User: What is the target, and where does the binder sit?

Model: The target is a PRiA4b ORF-3-like protein from Sulfobacillus, possibly just one domain of it. The site spans several strands and their neighboring loops, mixing hydrophobic patches with polar and charged groups. All structures and binding outcomes here are computed by a structure prediction model, not measured.

User: The target sequence is: MGLMATRSFLYDIQVTLLDMPWPVWRRLLVPSTITFKKFHEAIQIAMGWQNYHLFEFRYGPIAISIPDEDFLVDEFHFDARWKKLSSLNLSTSDVMSYLYDFGDNWVHLIHVKGIRPLEHRELSVRCTGGEGACPPEDVGGPYGYEQFLQTIYDSEDPEANHLLDWAGGSFDPWAFDRNHVNKEMAQRFKK

The starting 65-residue minibinder is: MELTIEEEIEIAREAKKEAKKLKDEKELEEFMKKLEEELEKYGNENFEELALHLAYRSYRKAKRR

Backbone model:
């Protein structure tokens, strides 16, 4: 191998939310040149959450998050604000986890489905597919979501309208709007 | 043989579910060892480490309630 600059890649990845009663996943094209903080923000957009809570990525023994006074940075813990996806040298057999909201415990698996060289000026994350609505922010994790769903589908339950109003008036557990996601992506990742 | 992505998702889901049911640290230790031995066959060390971590975290979270 002659001396080569570190190559940049475009990752074709799937983010799958675990512990859901129906499939909830997103397919993303992600430049290897972004930080894990920006990757977290892209997942928030793709899922439809408001980024109100802490997060953590794990890859083997490595943890990546935003440090605070209870967080010790060492050889296995990295700051998401500086750590780029390229630093992990991912391959198509790789998997990592993404935890959003340590209280509600939204655990995702992230699978690398494909890799190609990054083309000129590919700077944005793009969503190429998905299924299922993300649970409402602060609904109480997978257990709380289960209770939420049971309540809103019981036409006899007096709390149904209250919960629907809390969730924004209506909730469709199958809803996914790729075009809306990509409009938000384009705004967040402007040149 | 290698696990498919769908198999990895299902294994992670089951490991979390089963870990929540464990009664104490002894059961956890036995479960973790068994899970590690089962996953070792597939040669994906990153997934193995991840599945073990998810199971452990699930157990710990269940004990905090």
């Amino acid at each position: 191998m002659g001396l080569m600059a570190t190559r940049s890649f475009l990752y074709d990845i799937q983010v799958t939310l675990l512990d859901m009663p129906w499939p909830v996943w997103r397919r993303l094209l992600v430049p290897s040149t972004i930080t894990f903080k920006k990757f977290h923000e892209a997942i928030q957009i793709a899922m439809g959450w408001q980024n109100y809570h802490l997060f953590e990525f794990r890859y083997g023994p490595i943890a990546i998050s935003i440090p605070d006074e209870d967080f010790l940075v060492d050889e296995f813990h990295f700051d998401a604000r500086w750590k780029k996806l390229s630093s992990l040298n991912l391959s198509t057999s790789d998997v990592m986890s993404y935890l959003y909201d340590f209280g509600d415990n939204w655990v995702h698996l992230i699978h690398v489905k494909g890799i190609r060289p990054l083309e000129h000026r590919e700077l944005s994350v793009r969503c190429t597919g998905g299924e299922g609505a993300c649970p409402p922010e602060d609904v109480g994790g997978p257990y709380g979501y289960e209770q939420f769903l049971q309540t809103i589908y019981d036409s006899e339950d007096p709390e149904a309208n209250h919960l629907l109003d809390w969730a924004g008036g209506s909730f469709d557990p199958w809803a996914f709007d790729r075009n809306h996601v990509n409009k938000e992506m384009a705004q967040r990742f402007k040149k | 043989m290698e696990l498919t992505i769908e198999e990895e998702i299902e294994i992670a889901r089951e490991a979390k579910k089963e870990a929540k049911k464990l009664k104490d640290e002894k059961e956890l230790e036995e479960f973790m060892k068994k899970l590690e031995e089962e996953l070792e066959k597939y040669g994906n060390e990153n997934f193995e480490e991840l599945a073990l971590h998810l199971a452990y975290r699930s157990y710990r979270k269940a004990k905090r309630r």

How do they meet?

Model: The binder's helix 1 lies along target Thr16, Leu18, Asp19, His111 and Lys113. Helix 3 runs from target Tyr59 and Val95 to the loop holding Phe102 to Asn105, with binder Leu50 against target Val95, Met96, Ser97 and Leu109. Each candidate carries substitutions in the binder and is compared with the baseline, the best design so far.

User: Binder Asn46, in helix 3, touches target Tyr59 and hydrogen-bonds to it. What does asparagine 46 to serine do?

Model: It is predicted to be strongly deleterious. Ser46 still touches Tyr59, but its hydrogen bonds go to target Asp94 and the Val95 backbone, while binder Glu8 stops packing against target His111. The shorter side chain may fit this spot less well despite finding new partners.

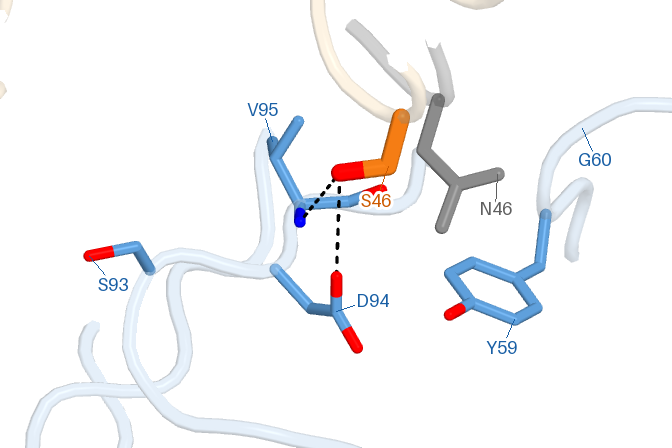
Asparagine 46 to serine near target Tyr59, Asp94 and Val95, with the old side chain gray, the new one orange and target residues blue. These views use one predicted model apiece and draw its polar contacts as dashes; a bond that most other predictions lack is treated as absent in the text.

User: What about isoleucine 9 to glutamate with lysine 61 to glycine? Ile9, in helix 1, rests on target Thr16 and His111. Lys61, in helix 3, touches target Asn105 and hydrogen-bonds to the backbone of Phe102 and Gly103.

Model: The pair is predicted to be severely deleterious, and the model cannot place the binder reliably. Glutamate puts charge where a hydrophobic group sat, and glycine has no side chain to reach the loop. Either could be responsible.

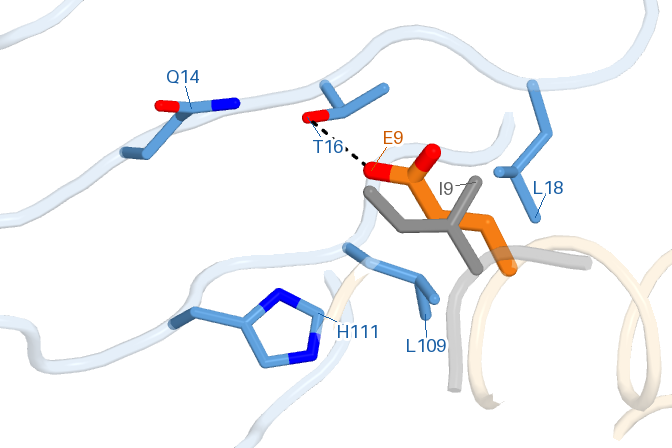
Isoleucine 9 to glutamate, with target Thr16, Leu18, Leu109 and His111.

User: Phe47, in helix 3, leans on target Val95. How does phenylalanine 47 to methionine fare?

Model: This substitution is predicted to be neutral, so the baseline stays. Met47 keeps the Val95 contact, perhaps because its long, flexible side chain can stand in for the ring. In helix 1, Ala12 gains contact with target Leu109, while Ile9 and Lys16 stop packing on target His111 and Leu18, respectively.

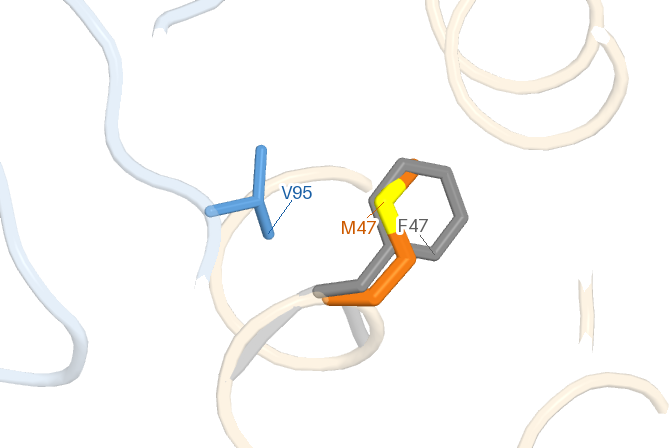
Phenylalanine 47 to methionine beside target Val95.

User: Consider glutamate 8 to arginine with histidine 53 to lysine. Glu8, in helix 1, packs against and hydrogen-bonds to target His111, and His53, in helix 3, does the same with target Arg58.

Model: Together they are predicted to be strongly deleterious, with no dependable binding arrangement. Lysine could be repelled by Arg58, and arginine reverses the charge facing His111, but their effects cannot be separated.

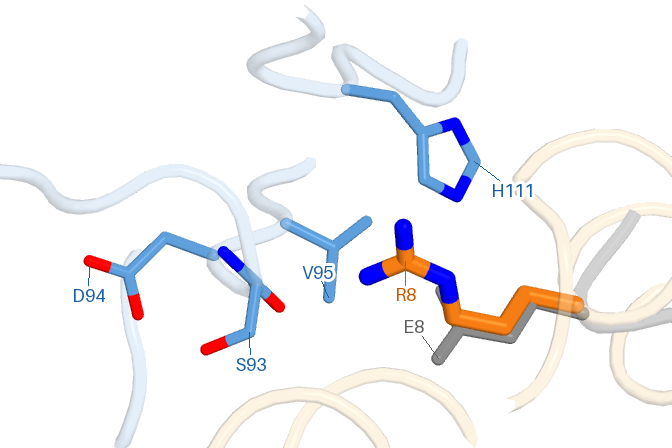
Glutamate 8 to arginine, overlaid on the baseline's pose, with target His111 and Ser93 to Val95.

User: And arginine 13 to lysine with glutamate 49 to aspartate? Arg13, in helix 1, only grazes target Asp19, while Glu49, in helix 3, lies against target Gly60.

Model: Although both keep their charges, the combination is predicted to be heavily deleterious. Lys13 touches target Leu18, Asp49 still meets Gly60, and binder Ile9 loses target His111. These small shifts do not explain so large a drop.

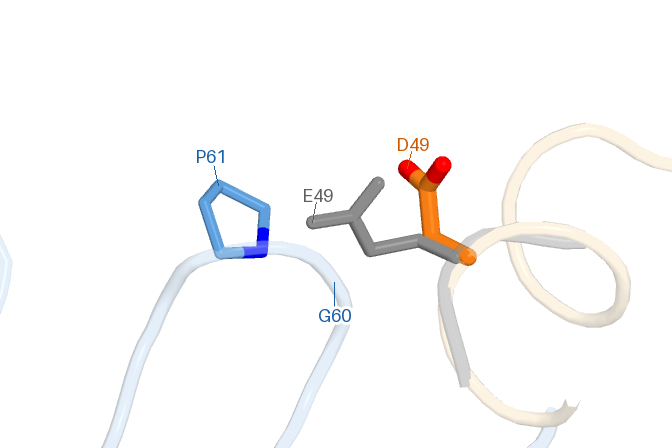
Glutamate 49 to aspartate beside target Gly60 and Pro61.

User: What happens with asparagine 46 to phenylalanine, replacing the side chain that hydrogen-bonds to target Tyr59?

Model: That is predicted to be strongly deleterious, and the binder's placement becomes uncertain. The ring is bulky and cannot make asparagine's hydrogen bonds. Taken with serine, this suggests the spot suits a polar group of asparagine's size.

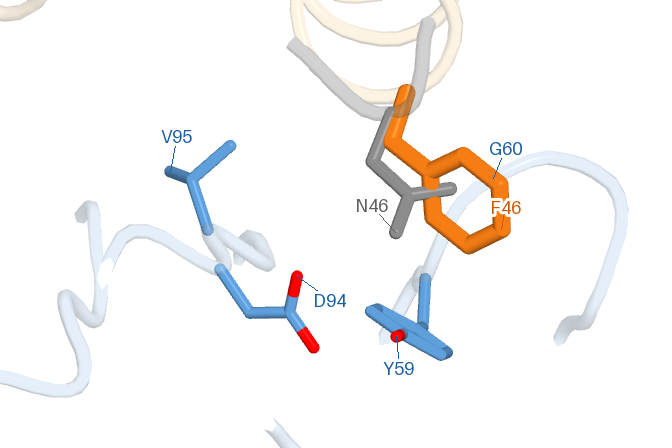
Asparagine 46 to phenylalanine among target Tyr59, Gly60, Asp94 and Val95.

User: How about histidine 53 to tyrosine with lysine 61 to glutamate? His53 pairs with target Arg58, and Lys61 with the loop around target Gly103.

Model: This candidate is predicted to be deleterious. Tyr53 preserves the packing and hydrogen bond with Arg58, but Glu61 loses the backbone bonds and only brushes target Asn105. Binder Leu50 also loses target Leu109. Glutamate cannot donate hydrogen bonds to backbone carbonyls as lysine can, which may matter, though tyrosine could contribute too.

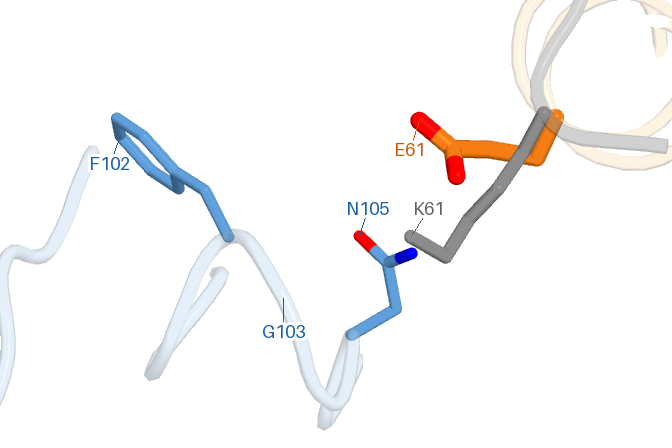
Lysine 61 to glutamate near target Phe102, Gly103 and Asn105.

User: What does phenylalanine 47 to leucine do at the contact with target Val95?

Model: Leucine is predicted to be deleterious here. It still touches Val95, and binder Ile9 and Lys16 lose their packing on target His111 and Leu18. Methionine causes those same losses, so they do not explain the difference. Leucine's shorter, branched shape may fit less well.

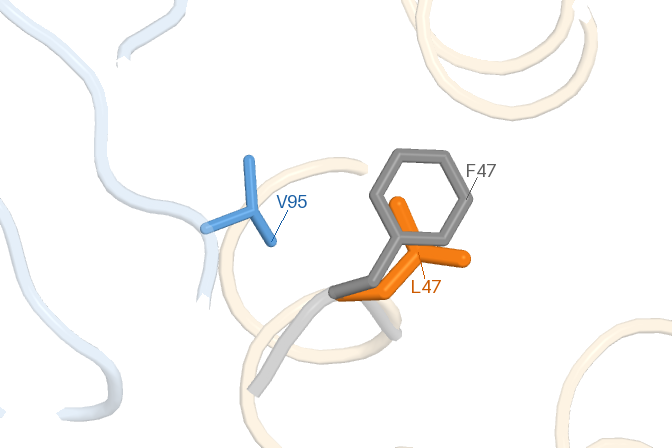
Phenylalanine 47 to leucine beside target Val95.

User: Arg13 makes only glancing contact with target Asp19. What about arginine 13 to glutamine?

Model: It is predicted to be beneficial, and this candidate becomes the baseline. Gln13 settles against target Leu18 and hydrogen-bonds to the Asp19 backbone, although binder Leu50 loses target Leu109. The shorter, uncharged amide seems better matched to this loop than arginine.

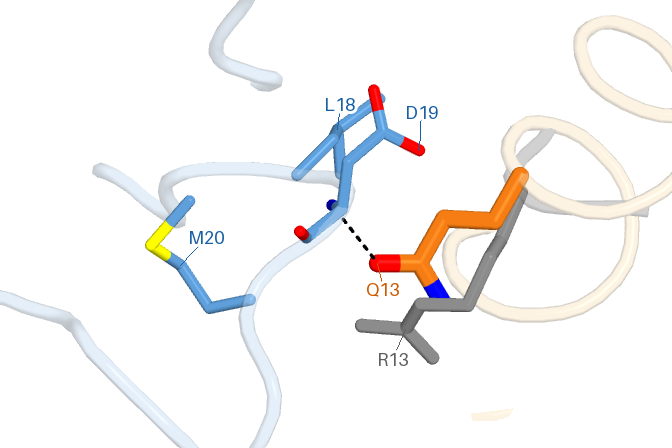
Arginine 13 to glutamine by target Leu18, Asp19 and Met20.

User: Take lysine 16 to arginine with asparagine 46 to serine. Lys16, in helix 1, touches target Leu18 and forms a salt bridge with Asp19. In this baseline, Asn46 simply rests on target Tyr59.

Model: The result is predicted to be strongly deleterious. Arg16 keeps both contacts and adds target Val107, and binder Leu50 regains target Leu109. Ser46 leaves Tyr59 and hydrogen-bonds to the target's Val95 backbone. Serine is the likelier cause, given its predicted effect alone.

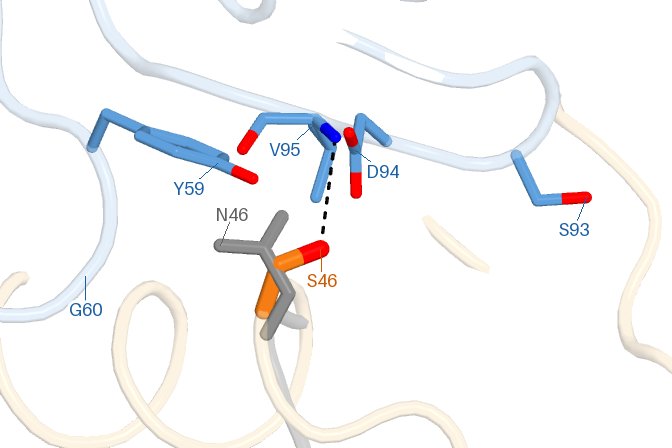
Asparagine 46 to serine near target Tyr59 and Ser93 to Val95.

User: What of glutamine 13 to isoleucine with histidine 53 to tyrosine? Gln13 engages target Leu18 and the Asp19 backbone, and His53 engages target Arg58.

Model: These two are predicted to be deleterious together. Ile13 keeps Leu18 but cannot make the backbone bond, Tyr53 retains its Arg58 contacts, and binder Leu50 regains target Leu109. The missing hydrogen bond is a plausible cause, but tyrosine appears in both moderately deleterious pairs and may share the blame.

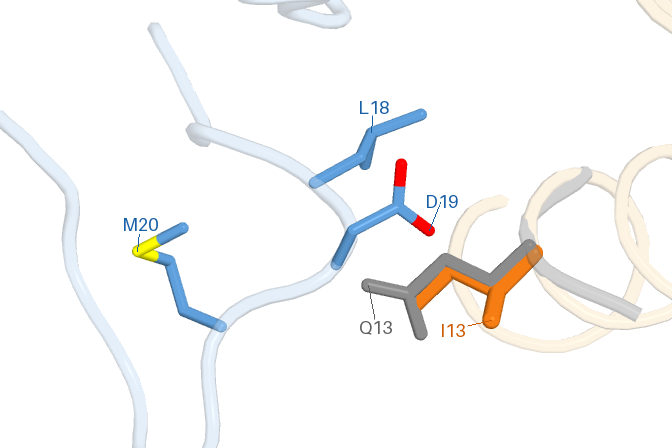
Glutamine 13 to isoleucine by target Leu18, Asp19 and Met20.

User: How does lysine 20 to arginine fare with arginine 57 to alanine? Lys20, in helix 1, has no lasting contact with the target. Arg57, in helix 3, lies on target Leu99 and hydrogen-bonds to Asn105.

Model: The pair is predicted to be beneficial, and both carry forward into the baseline. Neither Arg20 nor Ala57 touches the target consistently, so contacts do not explain the gain. Alanine favors helices and might relieve crowding, but neither substitution can be credited alone.

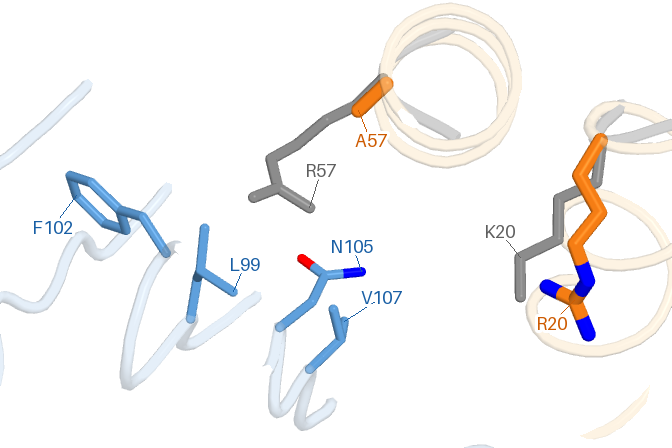
Arginine 57 to alanine and lysine 20 to arginine, with target Leu99, Phe102, Asn105 and Val107.

User: And isoleucine 5 to threonine with lysine 16 to arginine? Ile5, in helix 1, sits against target His111 and Lys113, and Lys16 meets target Leu18 and Asp19.

Model: This combination is predicted to be neutral and is not kept. Thr5 still touches His111 and now hydrogen-bonds to Lys113. Arg16 holds the Asp19 salt bridge while trading Leu18 for target Val107. Each appears to preserve its predecessor's role, though opposing effects could cancel.

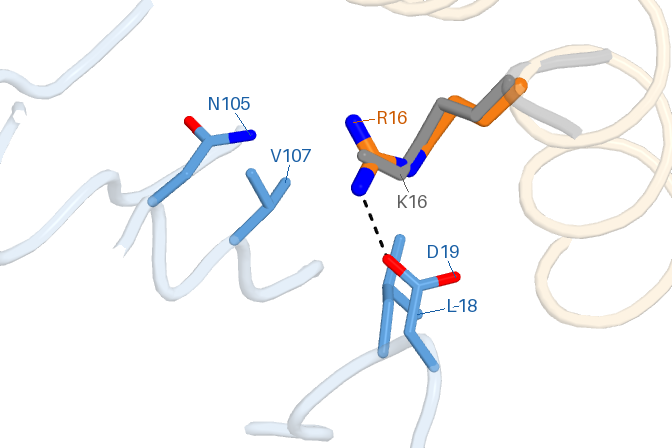
Lysine 16 to arginine among target Leu18, Asp19, Asn105 and Val107.

User: What about lysine 16 to alanine with lysine 61 to leucine? The first lysine pairs with target Asp19, the second with the backbone of target Phe102 and Gly103.

Model: Replacing both is predicted to be severely deleterious, leaving no trustworthy model of the complex. Neither new side chain can form a salt bridge or hydrogen bond, so each helix probably loses an anchor. Which matters more is unresolved.

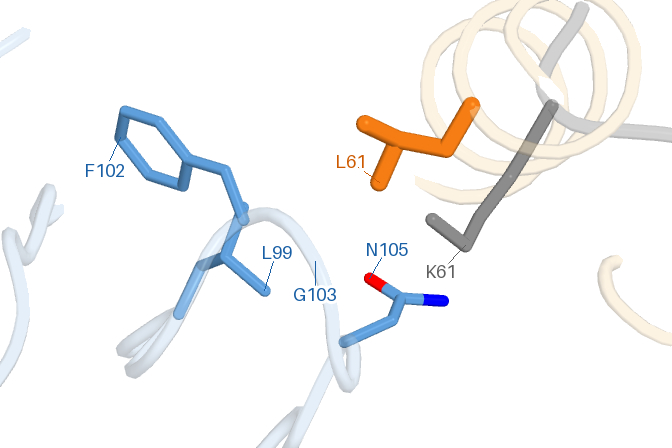
Lysine 61 to leucine near target Leu99, Phe102, Gly103 and Asn105.

User: Consider asparagine 46 to serine with alanine 57 to asparagine. Asn46 now touches target Tyr59 and Val95 and hydrogen-bonds to the Val95 backbone. Ala57 has no regular partner.

Model: This candidate is predicted to be strongly deleterious. Ser46 only skims target Tyr59 and Ser93 to Val95, and Asn57 finds no stable contact. Serine's short reach is again the likely problem, though asparagine at 57 might also weaken the helix.

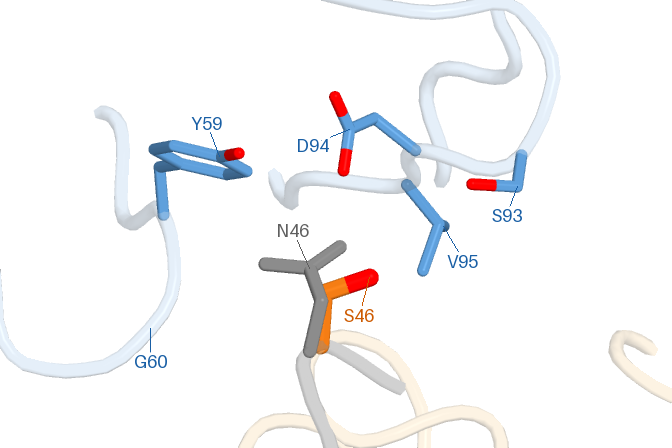
Asparagine 46 to serine, with target Tyr59, Gly60 and Ser93 to Val95.

User: Which design is best overall?

Model: It combines arginine 13 to glutamine, lysine 20 to arginine and arginine 57 to alanine. It is predicted to be far better than the start, with a confidently modelled interface.

Its sequence is: MELTIEEEIEIAQEAKKEARKLKDEKELEEFMKKLEEELEKYGNENFEELALHLAYASYRKAKRR

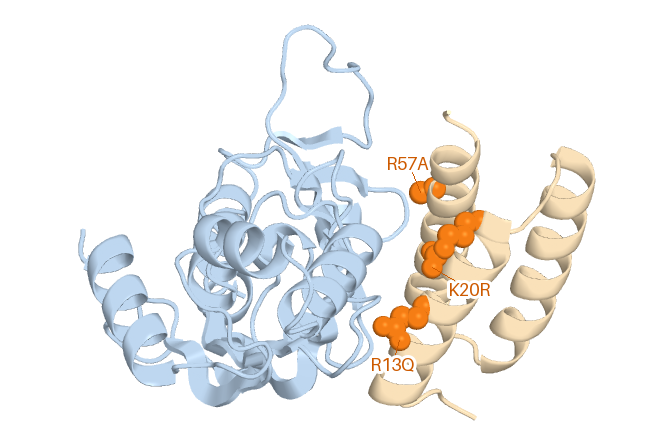
The final complex, with the target pale blue, the binder pale orange and side chains that differ from the start as orange spheres.

User: What does this target want from a binder?

Model: On helix 1, the predictions favor glutamine at 13 for target Leu18 and the Asp19 backbone, and a long, positive side chain at 16 for the Asp19 salt bridge. They support keeping Glu8 against target His111 and Ile9 against target Thr16, though both change only in pairs. Position 5 appears to accept isoleucine or threonine.

On helix 3, the clearest preference is asparagine at 46, between target Tyr59 and Val95. Position 47 suits phenylalanine or methionine, next to the unvaried Leu50. Evidence from pairs favors Glu49 at target Gly60, His53 at target Arg58 and Lys61 at the backbone of target Phe102 and Gly103. Position 57 needs no contact, at least with alanine there and arginine at 20.

The predictions argue against serine or phenylalanine at 46 and leucine at 47. Less certainly, they disfavor reversing the charge at 8, adding charge at 9, placing lysine opposite target Arg58, or removing the positive charges at 16 and 61.